The target was an HTH hxlR-type domain-containing protein.

Target sequence: MEFRSSCPIAQSLDVIGDRWTLLIMRDALLFQRRTFAEFAGSPEHIPTNLLADRLKKLVKLGLLEKIPYQDKPLRYEYIPTDAGQKIKPLLRALRDYGQQLG

Starting nanobody binder, numbered sequentially along the chain: QLQLQESGPGLVKPSETLSLTCTVSGGPVISRYSFPGWIRQPPGKGLEWIGDIFYSGNTYYNPSLENRVTISVDTSKNQFSLKLSSVTAADTAVYYCARIEYDDEEERLIVVRGQGTLVTVSS

Predicted complex (target, then binder):
């Protein structure tokens, strides 16, 4: 991944600054959503193709981990990693700012 | 084997409500891993997604239709339904029910749909 600059804020936005990535992390961290269908049912209505792409990105980035949940049939859950848990303070800051907007 | 079958009237008068039911066999209609939806194809046009309903109870509808659409689930009968109010000739289409699931290993959507049912809006 190439970054636009060395600024850490800019680098964070290059990774998580789209409309959907932090909402997926919100759902995983704060609402214990774990499966594709659970994420697809979020209030913001993420398009399913974008959801698939964002889940793959979050696993590749090490913020979520794809773990077998059951084996008949084989099903997976997307679980926040230790690195993913570090997103919580950012979500709180976004919530606080968003509350000022409404 | 998962199968979906649409049922309902094939002819609806203008201004009335189009009502369809989808019966699902071979698997649950809705779950943490799958969600049902409706699509349609007007004559000579492409597929148009109508809406989905999720295990949480949330529904998402195509914005061009959302004021007229209701999708609901009856888990006891393993069925889900579509109601489209105030229909006009523009609502004439083949209607398909669908059940969507994500294949985590192949990283792709699996969509199983019914054979479709033609609904004609005419006097």
């Amino acid at each position: 991944m190439e970054f636009r600059s060395s600024c850490p804020i800019a680098q964070s936005l290059d990774v998580i600054g789209d409309r959907w990535t932090l909402l997926i992390m919100r759902d995983a961290l704060l609402f214990q959503r774990r499966t594709f269908a659970e994420f697809a049912g979020s209030p913001e209505h993420i398009p399913t193709n974008l959801l698939a792409d964002r889940l793959k990105k979050l696993v590749k980035l090490g913020l979520l981990e794809k773990i077998p949940y059951q084996d008949k049939p084989l099903r997976y859950e997307y679980i926040p990693t230790d690195a993913g848990q570090k997103i919580k303070p950012l979500l709180r800051a976004l919530r606080d700012y968003g509350q000022q907007l409404g | 084997q998962l199968q979906l079958q649409e049922s309902g009237p094939g002819l609806v008068k203008p201004s009335e409500t189009l009502s369809l039911t989808c019966t699902v066999s071979g698997g649950p209609v809705i779950s943490r891993y799958s969600f049902p939806g409706w699509i349609r194809q007007p004559p000579g046009k492409g597929l148009e997604w109508i809406g989905d309903i999720f295990y949480s109870g949330n529904t998402y509808y195509n914005p061009s239709l959302e004021n007229r659409v209701t999708i609901s689930v009856d888990t006891s009968k393993n069925q889900f339904s579509l109601k489209l109010s105030s229909v006009t000739a523009a609502d004439t289409a083949v209607y398909y029910c669908a059940r969507i699931e994500y294949d985590d290993e192949e990283e792709r959507l699996i969509v199983v749909r019914g054979q479709g049912t033609l609904v004609t809006v005419s006097s």

All structures and binding outcomes described here were computed, not measured.

## Trial 1: Tyr33 and Glu107

The starting binder, the first template, received Tyr33 to Lys and Glu107 to Arg. Tyr33, in the CDR1 loop, had rested against target Thr35 and Arg75, while Glu107, in CDR3, had formed salt bridges with target Lys56 and Lys66. The variant was predicted to bind far more loosely than the template and could not be placed reliably. Adding positive charges beside positive target residues may have caused repulsion.

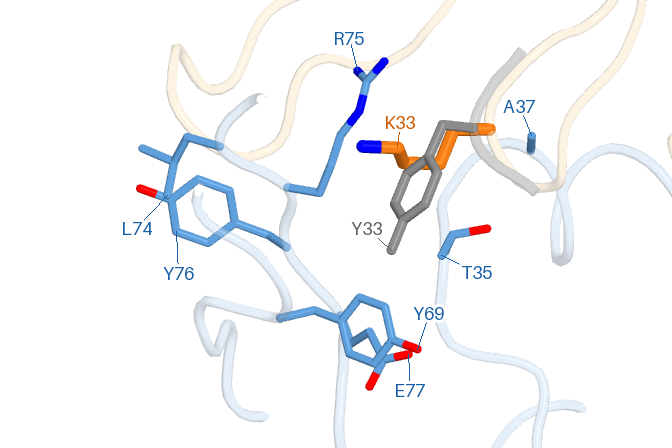
Tyr33 to Lys overlaid on the template's pose near target Thr35 and Arg75, with the old side chain gray, the new orange and target residues blue. These views use one predicted model apiece and draw its polar contacts as dashes; only those that persist from model to model count as bonds in the text.

## Trial 2: Arg32 and Asn58

Arg32 to Phe came with Asn58 to Ala. In CDR1, Arg32 had paired with target Glu38 and Glu77, its backbone hydrogen-bonding to Thr35. In CDR2, Asn58 had hydrogen-bonded to the target's Gly41 backbone. The takeaway was that predicted binding deteriorated sharply. No dependable arrangement emerged, plausibly because neither nonpolar side chain could replace the old polar contacts.

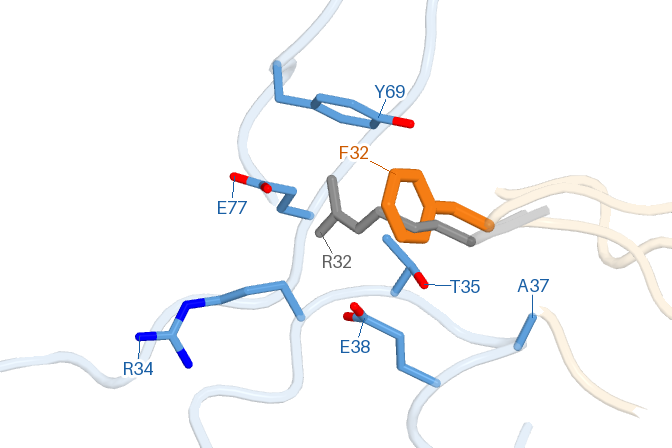
Arg32 to Phe near target Thr35, Glu38 and Glu77.

## Trial 3: Ser31, Ser34 and Tyr60

The mutations were Ser31 to Asp, Ser34 to Ala and Tyr60 to Phe. Ser31 had lacked a steady partner, and Ser34 had grazed target Ala37. CDR2's Tyr60 had covered target loop residues Gly41, Ser42, Pro43 and His45, hydrogen-bonding to the backbone of the first two. Introducing all three improved predicted binding, and this variant became the template.

Phe60 lost those hydrogen bonds but stayed against Gly41, Pro43 and His45, suggesting that the ring mattered more than the hydroxyl. Asp31 and Ala34 added no contacts. Elsewhere, binder Arg32 settled against target Thr35, while binder Phe35 left Ala40 and Glu107 lost its bridge to Lys66. No single mutation could be credited.

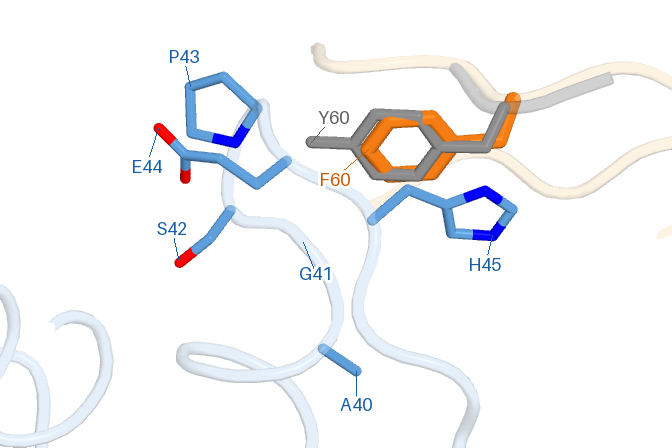
Tyr60 to Phe beside target Gly41, Ser42, Pro43 and His45.

## Trial 4: Arg32 and Asp104

Arg32 to Leu replaced the partner of target Glu38 and Glu77. Asp104 to Val changed a CDR3 residue that had touched target Lys66 and Tyr76 and hydrogen-bonded to Tyr78. The variant was dropped, being predicted to bind far worse. Its placement was uncertain, perhaps because both loops had lost a charged anchor.

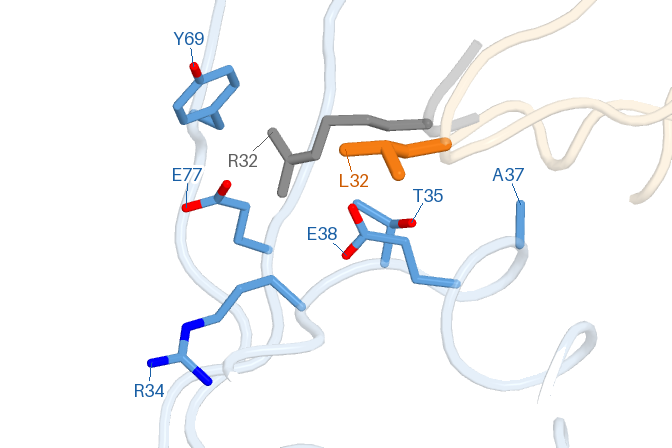
Arg32 to Leu overlaid on the template's pose near target Glu38 and Glu77.

## Trial 5: Tyr33 and Ser56

Tyr33 to Trp accompanied Ser56 to Asn. Tyr33 had lain against target Thr35 and Arg75 and hydrogen-bonded to the Tyr76 backbone; Ser56, in CDR2, had skimmed target Gly41. Tighter binding was computed for the pair, giving a new template.

Trp33 preserved the tyrosine's contacts and also reached target Tyr69, whereas Asn56 only brushed target Arg33 and Gly41. The indole ring, larger yet still a hydrogen-bond donor, was a plausible contributor, although neither mutation was tested alone.

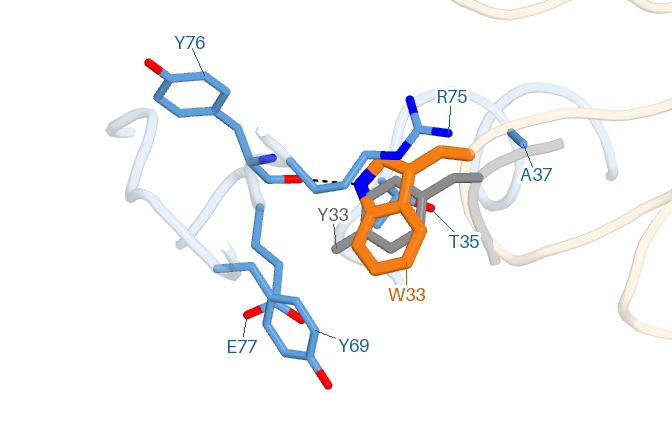
Tyr33 to Trp among target Thr35, Tyr69, Arg75 and Tyr76.

## Trial 6: Phe54

Phe54 to Val changed a CDR2 ring that had lain over Ala40 and Gly41 of a target helix. The expectation from the model was greatly weakened binding. Val54 reached only Gly41, and binder Phe60 lost target Pro43, despite new contacts in CDR1. Alanine and glycine leave a shallow surface, which valine was probably too small to cover.

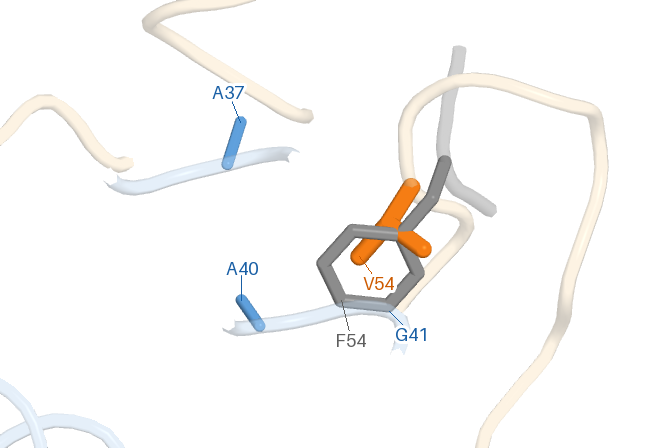
Phe54 to Val near target Ala37, Ala40 and Gly41.

## Trial 7: Phe60

Phe60 to His altered the ring contacting target Gly41, Pro43 and His45. Predicted binding was about on par with the template, which was retained. His60 hydrogen-bonded to target His45 and the Ser42 backbone but left Pro43, and binder Trp49 lost contact with His45. The polar gains may have offset the lost packing.

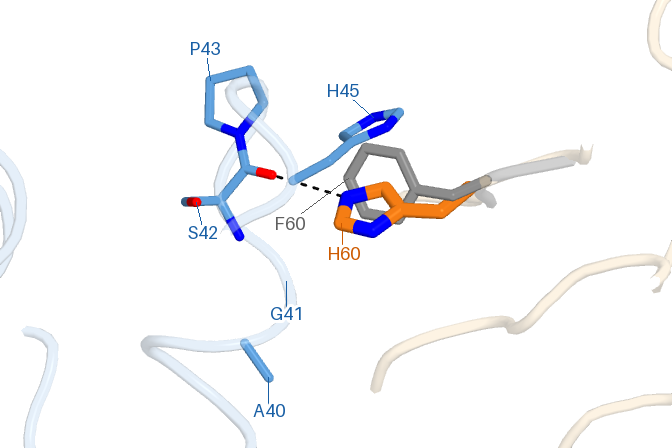
Phe60 to His beside target Gly41, Ser42, Pro43 and His45.

## Trial 8: Arg32

Arg32 to Thr was made alone, at the residue touching target Thr35 and bridging Glu38 and Glu77. The upshot was a steep deterioration in predicted binding, with no trustworthy model of the complex. This isolated the importance of Arg32: a short, neutral threonine presumably could not engage both glutamates as a long, positive arginine did.

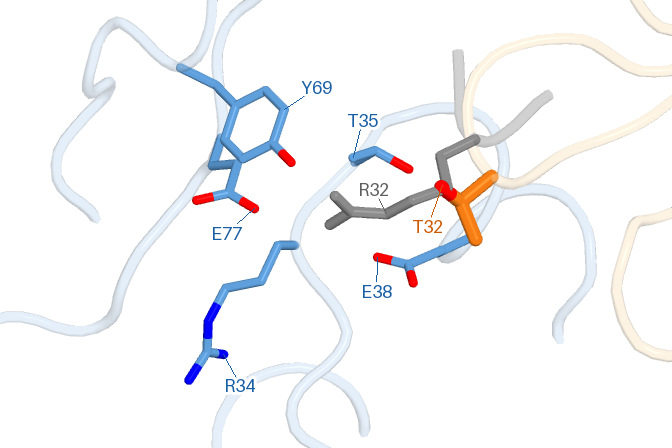
Arg32 to Thr near target Thr35, Glu38 and Glu77.

## Trial 9: Phe54 and Glu107

Phe54 to Leu and Glu107 to Arg changed the residues lying against the target's Ala40–Gly41 patch and Lys56, respectively. Introducing them brought a large decline in predicted binding. Leu54 still touched both partners, but Arg107 put a positive charge near Lys56, and binder Phe60 lost target Pro43. Repulsion and loss of the ring could both have contributed.

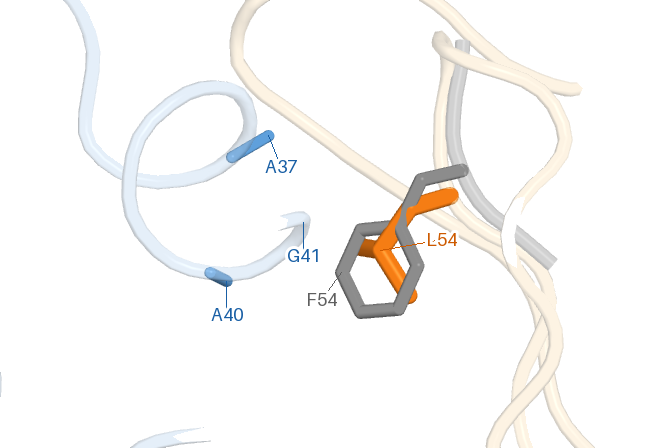
Phe54 to Leu near target Ala40 and Gly41.

## Trial 10: Phe54

Phe54 to Ile again changed the side chain covering target Ala40 and Gly41. This variant was predicted to bind worse and was set aside, though it fell less far than the valine variant. Ile54 kept both contacts, and binder Arg32 gained a backbone hydrogen bond to target Ala37. The contacts did not explain the loss; a flat ring may simply fit better.

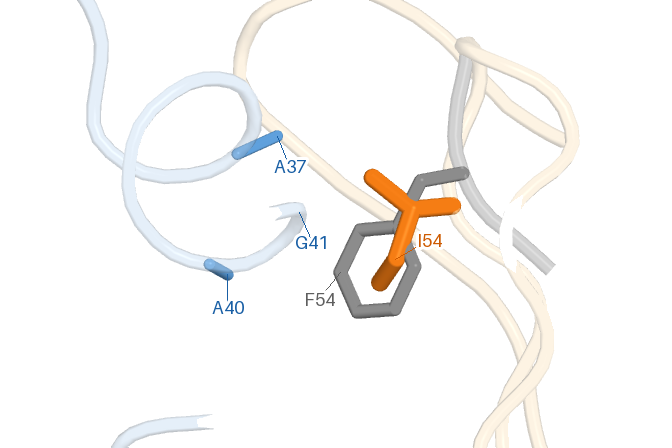
Phe54 to Ile near target Ala40 and Gly41.

## Trial 11: Phe54

Phe54 to Arg put a charged side chain where the ring had met target Ala40 and Gly41. Much weaker binding was computed. Arg54 touched both and hydrogen-bonded to the Ala40 backbone, but binder Trp49 and Phe60 lost target His45 and Pro43, respectively. The new bond apparently could not compensate for the missing ring and disturbed packing.

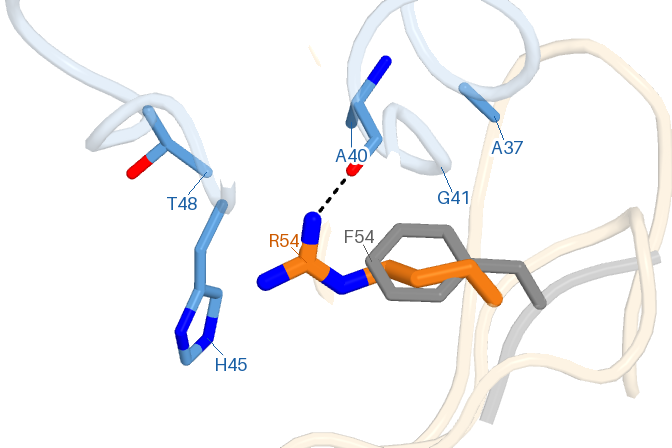
Phe54 to Arg near target Ala40, Gly41 and His45.

## Trial 12: Arg32 and Glu107

Arg32 to Asp was combined with Glu107 to Tyr. The arginine had bridged target Glu38 and Glu77, and the glutamate had leaned on target Lys56. The pair was expected to weaken binding severely, and no clear binding geometry emerged. Asp32 would probably repel the target's glutamates, although the tyrosine's share was unknown.

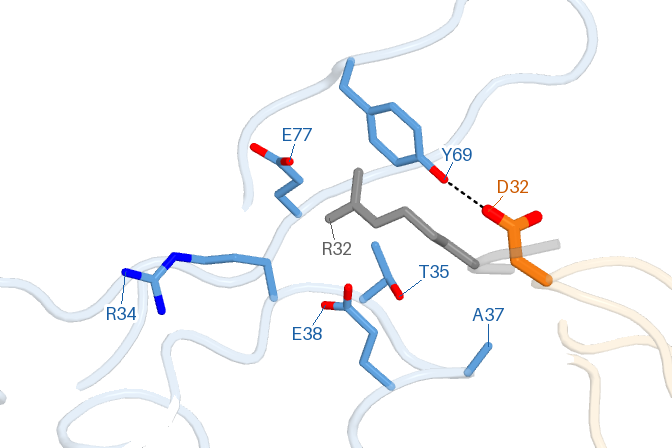
Arg32 to Asp near target Glu38 and Glu77.

## Trial 13: Ala34 and Glu105

Ala34 to Trp came with Glu105 to Asn. Ala34 had grazed target Ala37, while CDR3's Glu105 had contacted target Leu74 and hydrogen-bonded to Tyr76. The binder was modelled as far looser than the template, with no reliable placement. Tryptophan may have crowded the interface, or the shorter asparagine may have missed its partners.

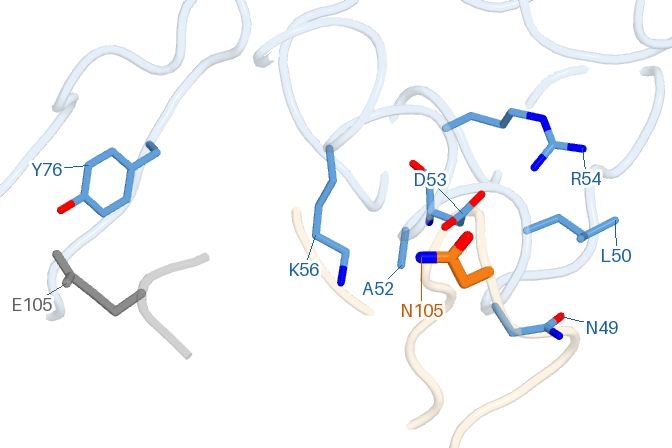
Glu105 to Asn overlaid on the template's pose near target Ala52, Lys56 and Tyr76.

## Trial 14: Trp33, Asn58 and Glu105

The mutations were Trp33 to Thr, Asn58 to Leu and Glu105 to Val. On the target, Trp33 had engaged Thr35, Tyr69, Arg75 and Tyr76; Asn58, the Gly41 backbone; and Glu105, Leu74 and Tyr76. The takeaway was that predicted binding deteriorated greatly.

Thr33 retained only Arg75, now with a hydrogen bond, Leu58 merely skimmed Gly41 through Pro43, and Val105 kept only Leu74. Each position had lost its original hydrogen bond, so the damage may have been shared.

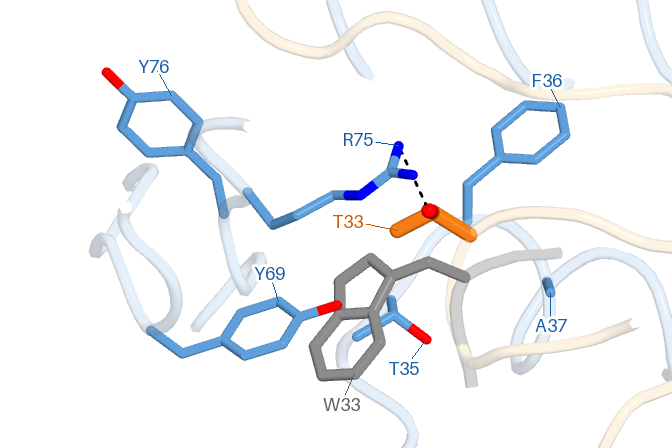
Trp33 to Thr among target Thr35, Tyr69 and Arg75.

## Trial 15: Trp33

Trp33 to Ile changed only the residue lying against target Thr35, Tyr69 and Arg75 and bonded to the Tyr76 backbone. Introducing it produced a large decline in predicted binding. Ile33 kept the packing partners but not the hydrogen bond. Hydrophobic contact alone therefore seemed insufficient without a broad ring, a donor, or both.

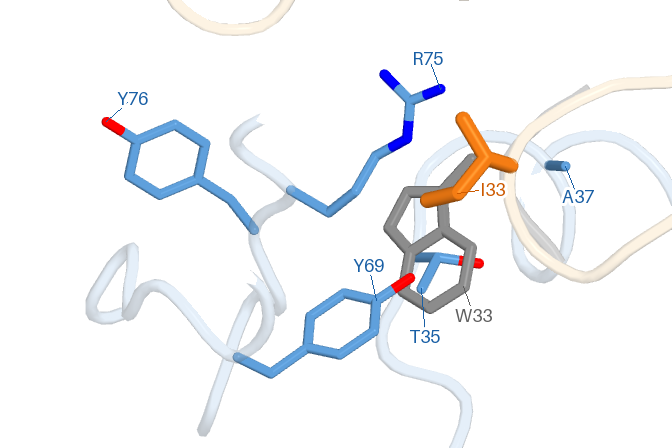
Trp33 to Ile among target Thr35, Tyr69, Arg75 and Tyr76.

## Trial 16: Arg32 and Phe54

Arg32 to Gln changed the partner of target Glu38 and Glu77, and Phe54 to Ile that of Ala40 and Gly41. The variant was discarded, with far worse predicted binding and no convincing placement. Ile54 had already been unfavorable alone, and neutral glutamine, unable to form salt bridges, probably deepened the loss.

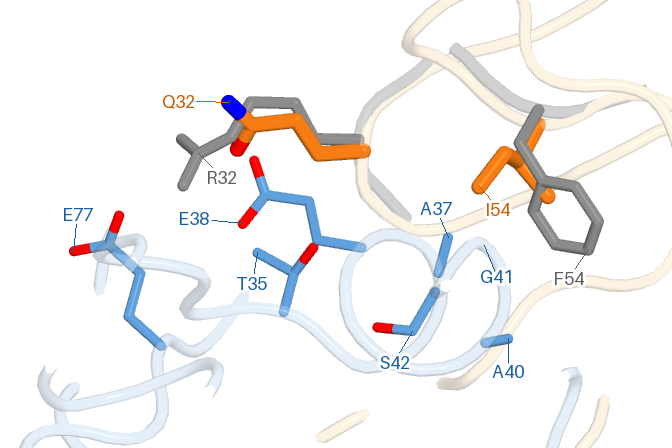
Arg32 to Gln and Phe54 to Ile overlaid on the template's pose near target Glu38, Ala40, Gly41 and Glu77.

## Trial 17: Ile100

Ile100 to Lys altered a CDR3 residue with no lasting target contact. Tighter binding was computed, and the variant became the template. Lys100 also lacked a steady partner. However, binder Asp104 exchanged its backbone hydrogen bond to target Lys66 for a salt bridge, while it and Glu105 lost packing against target Tyr78 and Tyr76, respectively. The benefit may have come indirectly, through a shift in the loop.

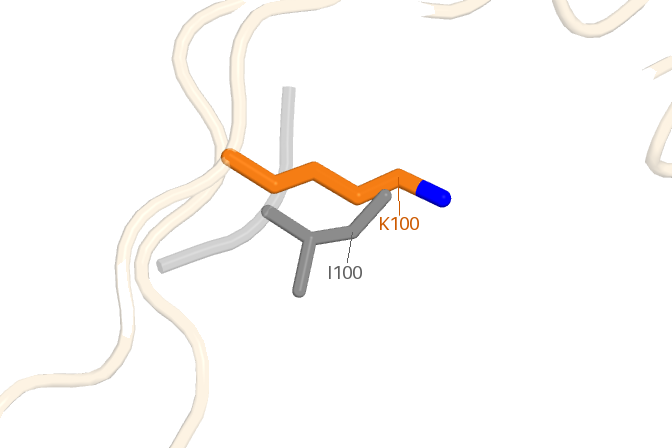
Ile100 to Lys, with no target residue close enough to be drawn.

## Trial 18: Arg32 and Glu107

Arg32 to Ser accompanied Glu107 to Asp. Arg32 had formed salt bridges with target Glu38 and Glu77, and Glu107, in this template, with target Lys56. The mutations were expected to weaken binding greatly. Asp107 preserved its bridge, whereas Ser32 hydrogen-bonded to Thr35 and Glu38 without any charge pairing. That made position 32 the likelier cause, consistent with trial 8.

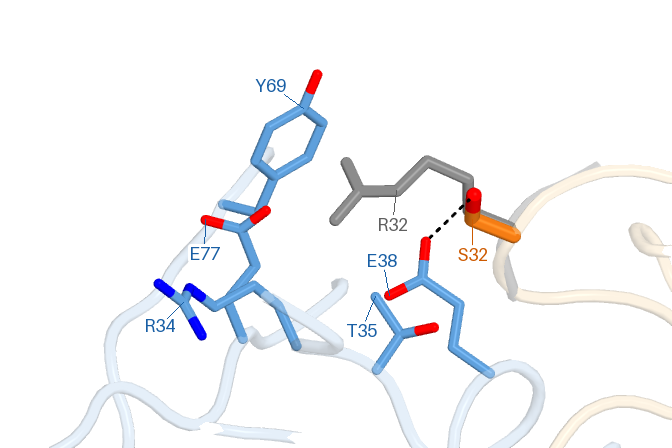
Arg32 to Ser near target Thr35, Glu38 and Glu77.

## What the predictions favored

The best design came from trial 17 and was predicted to bind far better than the start. It carried Ser31 to Asp, Tyr33 to Trp, Ser34 to Ala, Ser56 to Asn, Tyr60 to Phe and Ile100 to Lys.

Final sequence: QLQLQESGPGLVKPSETLSLTCTVSGGPVIDRWAFPGWIRQPPGKGLEWIGDIFYNGNTFYNPSLENRVTISVDTSKNQFSLKLSSVTAADTAVYYCARKEYDDEEERLIVVRGQGTLVTVSS

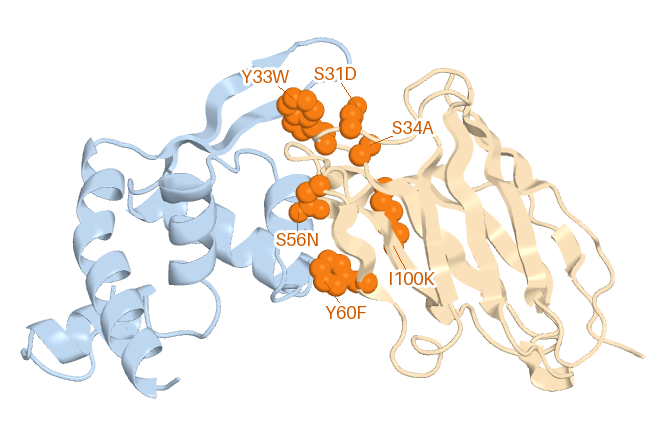
The final complex, with the target pale blue, the binder pale orange and side chains differing from the start as orange spheres.

This confidently modelled interface showed contacts absent when their residues first appeared: binder Asp31 formed a salt bridge with target Arg75, and binder Asn56 hydrogen-bonded to the target's Gly41 backbone.

Above all, the predictions favored a binder with Arg32 pairing with target Glu38 and Glu77, a large hydrogen-bonding aromatic at 33, and phenylalanine at 54 over target Ala40 and Gly41. Position 60 accepted phenylalanine and histidine about equally. In CDR3, acidic Glu101, Asp104 and Glu107 complemented target Arg75, Lys66 and Lys56, although none was mutated alone. The same caution applied to the binder's hydrogen-bonding Asn58 and Glu105, and to Tyr102 against target Phe36 and Ala52.

The predictions argued against replacing Arg32 or trading the rings at 33 and 54 for nonaromatic side chains and, less certainly, against bulk at 34 or a positive charge at 107.